Redesigning a nanobody against a Listeriaceae transcriptional regulator

The target is a putative transcriptional regulator from Listeriaceae, possibly just one domain of it: MQKRKIDFSCGADVTSSVIGGKWKLQILFRLMDKTIRFNEFRRLIPEITQRMLTLQLRELEEDGIVHREIYHQIPPKVEYSLTDLGESLIPLVRAMCDWGDINKNTIINNRTITKHTKEPSQL

The starting binder is a 124-residue nanobody: QVQLVESGGGLVQAGDSLTLSCAASGRTLRLYRFGWFRQHPGKEREFVASISWFNGKTYYADSVKGRFTISRDDVKNMVYLQMNSLKPEDTAVYYCAAKRSARDVMDVERYSYWGQGTQVTVSS

Predicted complex (target, then binder):
Amino acid sequence: MQKRKIDFSCGADVTSSVIGGKWKLQILFRLMDKTIRFNEFRRLIPEITQRMLTLQLRELEEDGIVHREIYHQIPPKVEYSLTDLGESLIPLVRAMCDWGDINKNTIINNRTITKHTKEPSQL
Amino acid sequence: QVQLVESGGGLVQAGDSLTLSCAASGRTLRLYRFGWFRQHPGKEREFVASISWFNGKTYYADSVKGRFTISRDDVKNMVYLQMNSLKPEDTAVYYCAAKRSARDVMDVERYSYWGQGTQVTVSS
């Protein structure tokens, strides 16, 4: 396993390290109120590759955010759920999602206007 | 792994108080939720109380609300069950248990680690 950084400069650095990137917020959003199997994540986030999902879930488990439960049955069942530490992120995840929902069109419009402008913004 | 050892059980009279202790050892104990379950003679284990190590949030079975208090000591790695106003129907073997998932806190089958149990007997 690759070692991840442990020398953090501030609280924002810690939080960014734990939930940052393209996929972890979406994974946490799906775990907010239920236990999820690995293949269910693939259906809920169809853009994620199996390799990337495995990496993201492993990192969340290493950070103590997610718990992986293995049921030794035939066929084997693997489920993921939040720990109590992971549950403490729910207000943050919800706030980030709410902000995104409210501001989606503004962000889309800003990026569309920038792309269609022949004279780039000075900022 | 987590190891759990209960102590503090015994014979008491109805109306008495008793404190059970659970010594926890292992790695990353603060990622666990801890609970107390009890088993009456001839019956299955039933939920009594649980506490999150992370934020101290507690849950209680209706039958013990107002009489029992679960707590933890981060320094000593101890979980306690203070039992007040004990009744003969509280007679049981009491078990300390631990789990990592935050869900299904009252479900005995979701707890992965268990102590050996301590007998509490309440005479009338």

The site on the target includes Glu61, Asp84, Leu85, Glu87, Ser88 and Pro91 in helices; His67, Tyr71, Ser81 and Leu82 in strands; and Asp33, Lys34, Thr35, Gly64 and Thr83 in loops. The nanobody meets it with all three binding loops, CDR1, CDR2 and CDR3. Numbering runs sequentially along each chain and follows no antibody scheme.

All structures and outcomes here are computed, and none has been tested in the laboratory. Each mutant is made from the best design so far and compared with it.

1. S52R replaces a CDR2 serine that lies against the target's Asp84 and hydrogen-bonds to it. Predicted binding is much weaker, and the mutant has no reliable placement. Arginine's charge suits an aspartate, but its length may not fit this arrangement of the loops.

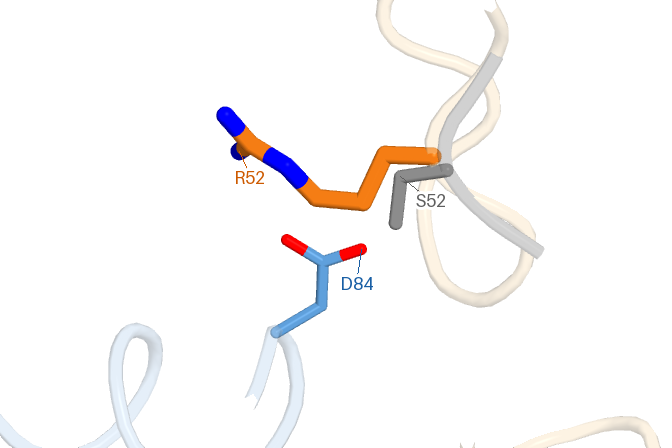
S52R laid onto the earlier pose near Asp84, with the old side chain gray, the new one orange and target residues blue. In every panel, a dashed line is a polar contact in that particular model; a bond that most other predictions lack is treated as absent in the text.

2. A102V enlarges a CDR3 alanine that forms a backbone-to-backbone hydrogen bond with the target's Leu82 and rests against Thr83, Asp84 and Glu87. By the model, the mutant is less likely to bind, and its position is uncertain. A branched side chain may hold the backbones apart.

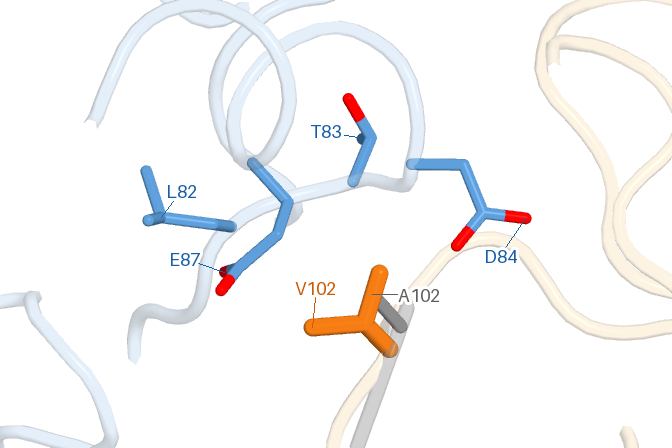
A102V beside the target's Leu82, Thr83, Asp84 and Glu87.

3. R33Y and A102I together replace that same alanine and a CDR1 arginine that forms a salt bridge with the target's Asp84. Predicted binding falls sharply, with no dependable pose. Lost charge, added bulk or both could be responsible.

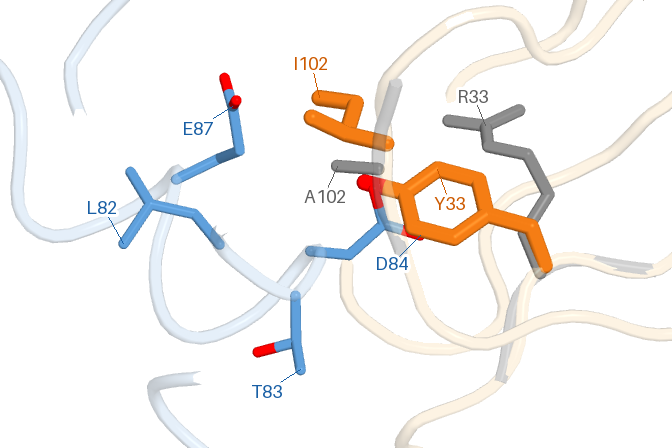
R33Y and A102I laid onto the earlier pose, by the target's Leu82, Thr83, Asp84 and Glu87.

4. S52Y puts an aromatic ring in place of the serine bonded to the target's Asp84. The model finds binding far less likely and cannot settle on a placement. Tyrosine keeps a hydroxyl, but probably carries it too far out to make the same bond.

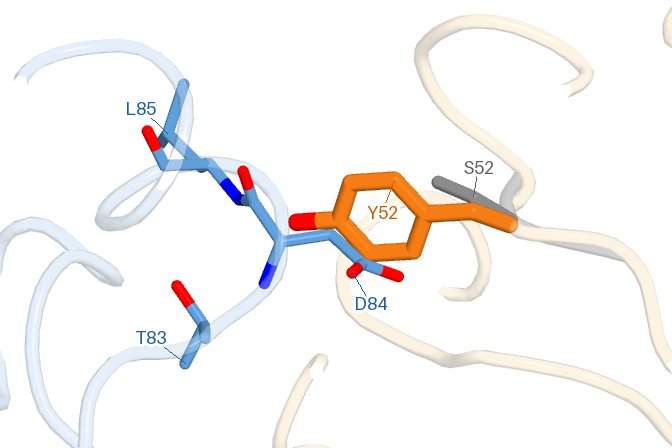
S52Y laid onto the earlier pose, near the target's Thr83, Asp84 and Leu85.

5. L31V and S52R shorten a CDR1 leucine touching the target's Gly64 and again replace the serine at Asp84. Predicted binding is stronger, and this becomes the best design so far. Val31 touches the target's Gly64 and Leu85 and bonds backbone to backbone with Asp84. The binder's Arg52 and Arg33 both gain salt bridges to Glu87, and the Trp53 backbone bonds to Asp84. Its Phe54 leaves Asp84 and Leu85, and Ala102 leaves Asp84. Since S52R alone fared badly, the smaller valine seems to let the loops settle where arginine is useful. L31V is not tested alone.

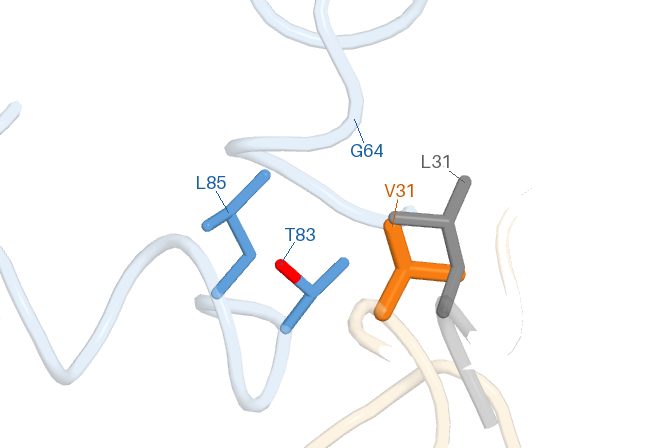
L31V beside the target's Gly64, Thr83 and Leu85.

6. Y32L changes a CDR1 tyrosine that only grazes the target's Asp84. Modelled binding is much weaker, and the pose becomes uncertain. So slight a contact does not explain this; the ring may support the loop's shape.

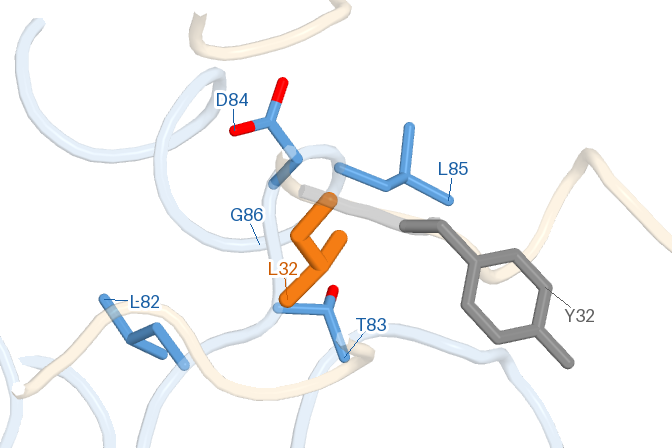
Y32L laid onto the earlier pose, near the target's Leu82 through Gly86.

7. F54N removes a CDR2 ring resting on the target's Glu87 and Ser88. The mutant is less likely to bind, by the model. Asn54 hydrogen-bonds to the backbone of the target's Asp84, which apparently does not make up for the surface the ring covered.

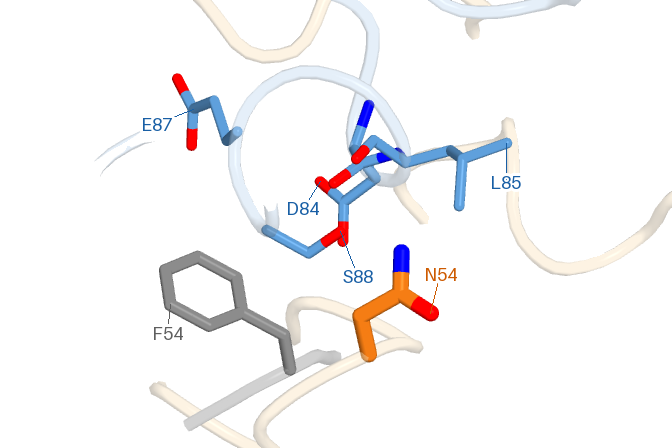
F54N beside the target's Asp84, Leu85, Glu87 and Ser88.

8. A102L lengthens the alanine that bonds to the target's Leu82 backbone and now touches Thr83 and Glu87. Predicted binding drops steeply, and no trustworthy pose emerges. As with valine, a shortage of room is the likely cause.

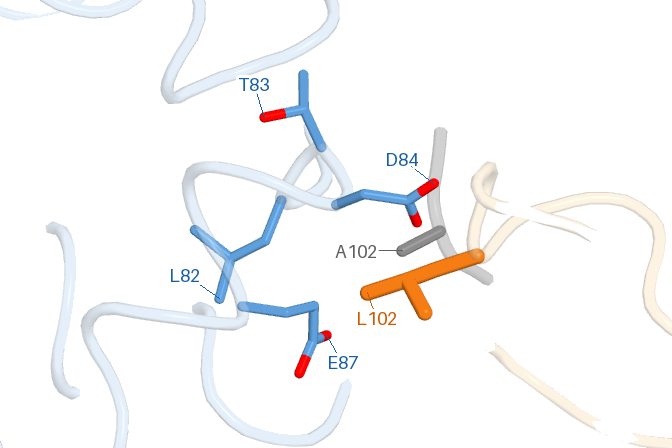
A102L beside the target's Leu82, Thr83, Asp84 and Glu87.

9. R30N and R52K replace a CDR1 arginine brushing the target's Asp84 and Leu85, and the arginine paired with Glu87. The model rates binding far less likely and leaves the placement unresolved. Lysine keeps the charge but lacks arginine's forked tip, while asparagine removes a charge near an acidic patch. Either swap could be the cause.

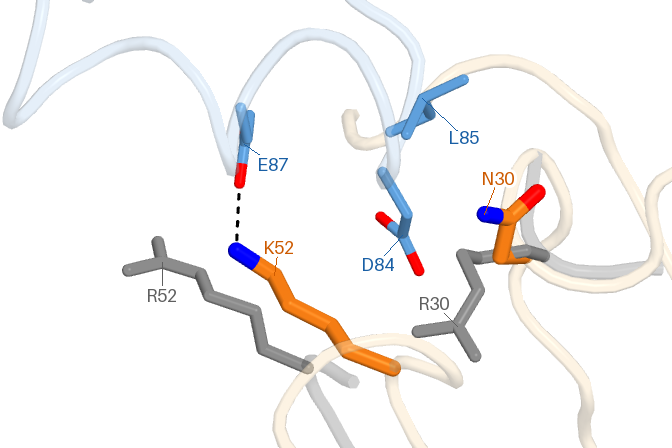
R30N and R52K near the target's Asp84, Leu85 and Glu87.

10. R33N takes away the arginine bridging the target's Asp84 and Glu87. Much weaker binding is predicted, with no firm pose. Short, neutral asparagine cannot form salt bridges, which suggests that charge and reach matter here.

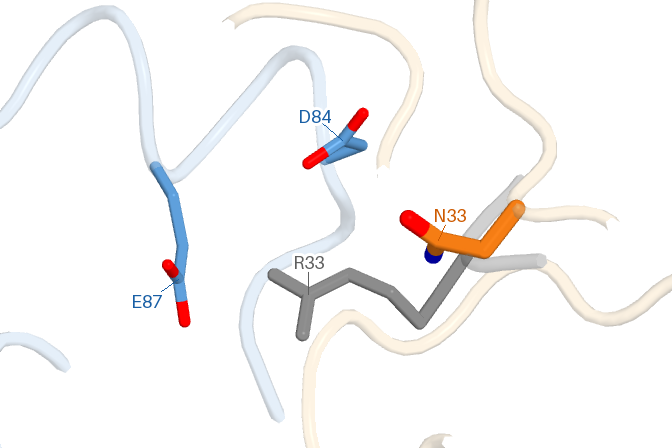
R33N near the target's Asp84 and Glu87.

11. R100F and A102L change a CDR3 arginine lying against the target's His67 and the alanine bonded to Leu82. By the model, the mutant is far less likely to bind and cannot be placed reliably. A102L alone already did comparable harm, so little is learned about phenylalanine.

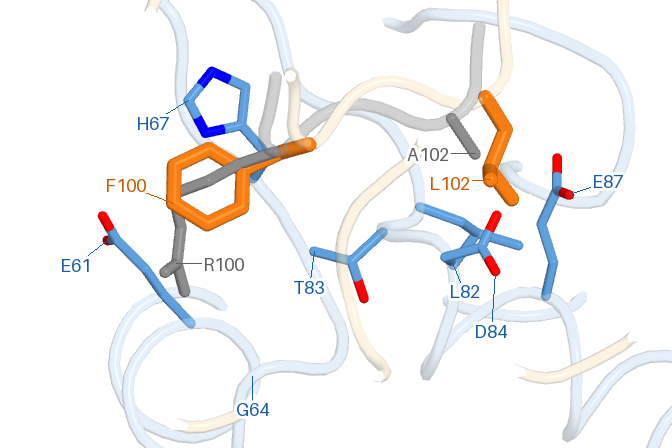
R100F and A102L laid onto the earlier pose, near the target's His67, Leu82, Thr83, Asp84 and Glu87.

12. V31N replaces the valine that touches the target's Gly64 and Leu85 and bonds to the Asp84 backbone. Predicted binding weakens greatly, and the pose is in doubt. Asparagine is similar in size but polar, so this spot probably prefers a nonpolar group.

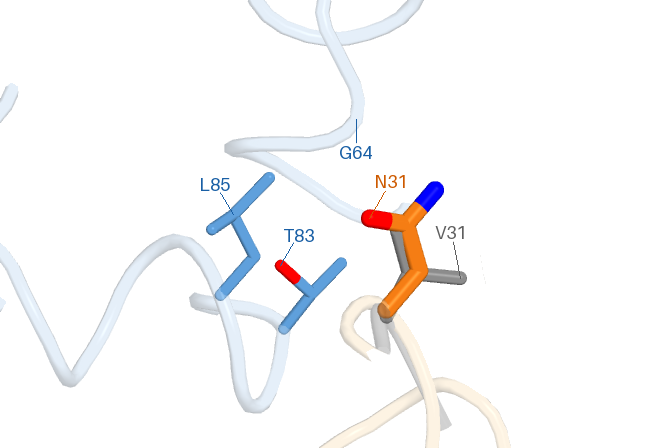
V31N beside the target's Gly64, Thr83 and Leu85.

13. R52L substitutes a nonpolar side chain for the arginine paired with the target's Glu87. Binding becomes far less likely in the model, which finds no convincing placement. Leucine can offer the nearby carboxylates neither charge nor a hydrogen bond, a plausible reason for the loss.

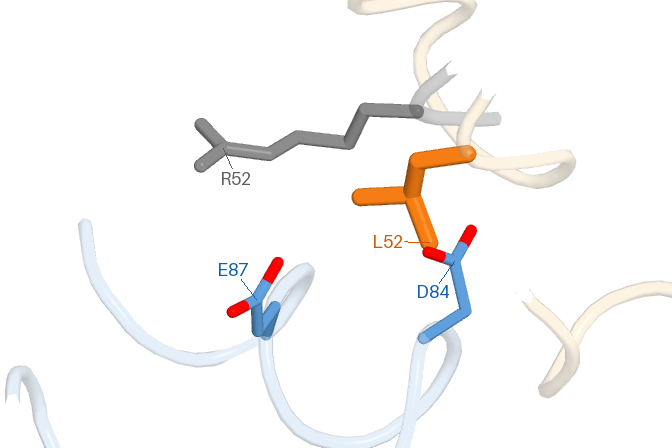
R52L laid onto the earlier pose, near the target's Asp84 and Glu87.

14. S101G strips the side chain from a CDR3 serine that touches the target's His67 and hydrogen-bonds to Ser81. Computed binding is much weaker, without a dependable pose. Glycine has no hydroxyl and may also loosen the loop beside the binder's Ala102.

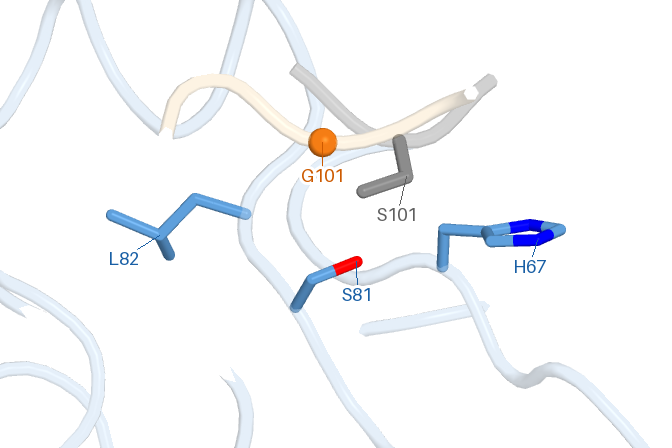
S101G beside the target's His67, Ser81 and Leu82.

15. S112V alters a CDR3 serine with no lasting contact with the target. Predicted binding strengthens, making this the best design so far. Val112 also stays clear of the target, but the binder's Arg33 now rests against Asp84, Trp53 against Ser88, and Arg103 hydrogen-bonds to Thr35. The effect appears indirect, perhaps through the shape of CDR3.

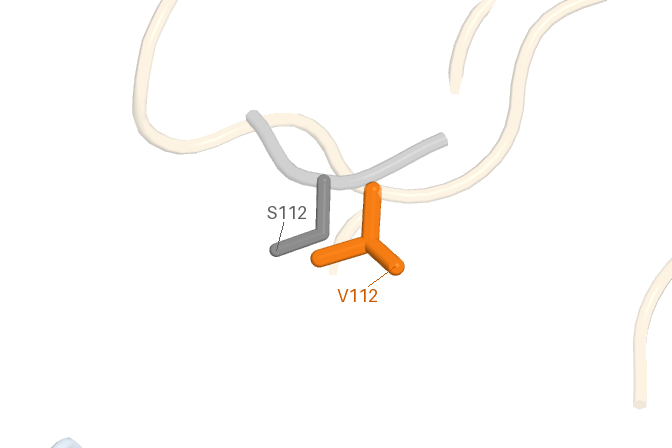
S112V, with no target residue near enough to be drawn.

16. Y32S and R33Y replace the tyrosine skimming the target's Asp84 and the arginine bridging Asp84 and Glu87. The model gives far weaker binding and no secure placement. Other swaps at each position were harmful alone, so both may contribute.

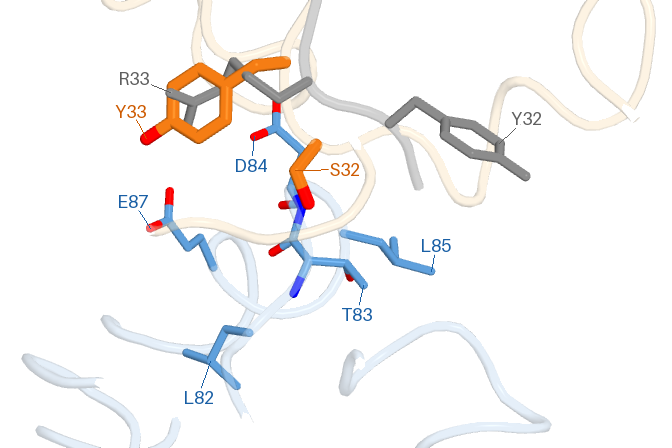
Y32S and R33Y laid onto the earlier pose, near the target's Leu82 through Leu85 and Glu87.

17. F54W enlarges the ring resting on the target's Glu87 and Ser88. By the model, this mutant is more likely to bind, and it is carried forward. Trp54 covers the target's Asp84, Glu87, Ser88 and Pro91, hydrogen-bonds to Glu87, and bonds through its backbone to Asp84. The binder's Trp53 leaves Ser88, and Arg33 no longer rests against Asp84, though its salt bridges remain. Tryptophan's broad ring and NH donor probably suit this partly polar helix surface.

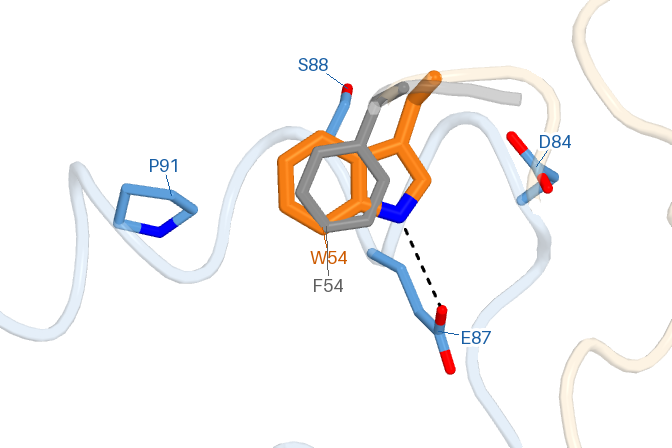
F54W beside the target's Asp84, Glu87, Ser88 and Pro91.

18. S101L puts leucine in place of the serine that meets the target's His67 and Ser81. Predicted binding is far weaker, and the placement is unreliable. Smaller and larger replacements have both fared badly, pointing to the hydroxyl they lack.

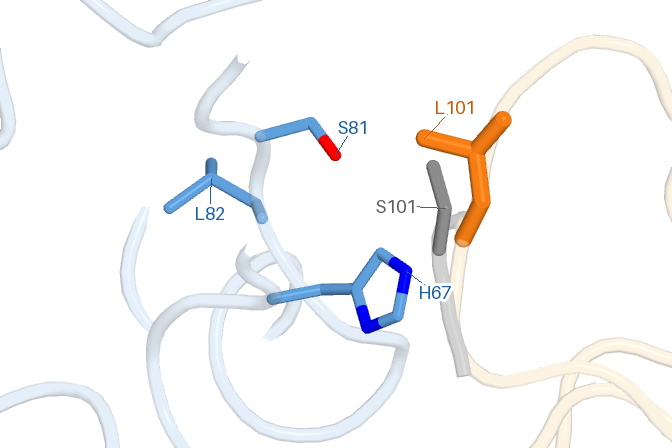
S101L beside the target's His67, Ser81 and Leu82.

The best design overall is mutant 17, which carries L31V, S52R, F54W and S112V. Its predicted binding is much stronger than the starting nanobody's, although confidence in the modelled interface is only moderate.

Its sequence is: QVQLVESGGGLVQAGDSLTLSCAASGRTLRVYRFGWFRQHPGKEREFVASIRWWNGKTYYADSVKGRFTISRDDVKNMVYLQMNSLKPEDTAVYYCAAKRSARDVMDVERYVYWGQGTQVTVSS

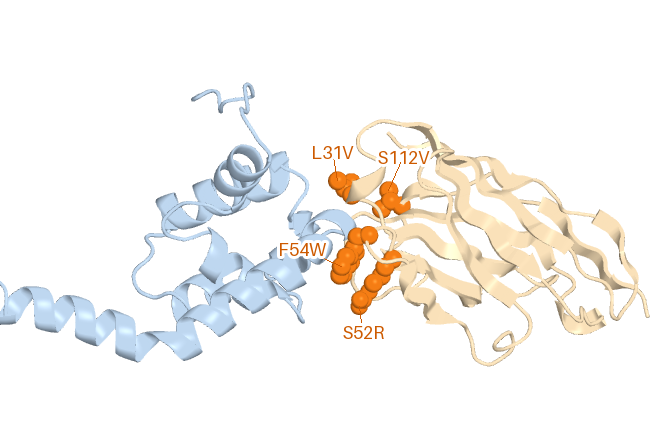
The final complex, with the target pale blue, the binder pale orange and the side chains that differ from the start as orange spheres.

The predictions favor a binder built around the target's acidic pair, Asp84 and Glu87. They favor arginine at binder position 33, bridging both, and at 52, meeting Glu87, though Arg52 succeeds only alongside the small, nonpolar Val31. A large aromatic residue at 54, tryptophan being the best tried, covers the helix out to the target's Pro91.

Along the target's strands, the model prefers serine at binder position 101 to bond with Ser81, and alanine at 102, where the backbone meets Leu82. Away from direct contact, it favors valine at 112 and keeping Tyr32. The binder's Arg100, Arg103 and Arg110 meet the target's His67, the Asp33 to Thr35 loop and Tyr71 respectively, but none is tested alone.

The swaps to avoid, on these predictions, are those that add bulk at 102, remove the hydroxyl at 101, put a polar group at 31, take the ring from 32 or 54, or trade Arg33 or Arg52 for a neutral residue facing the target's acidic patch.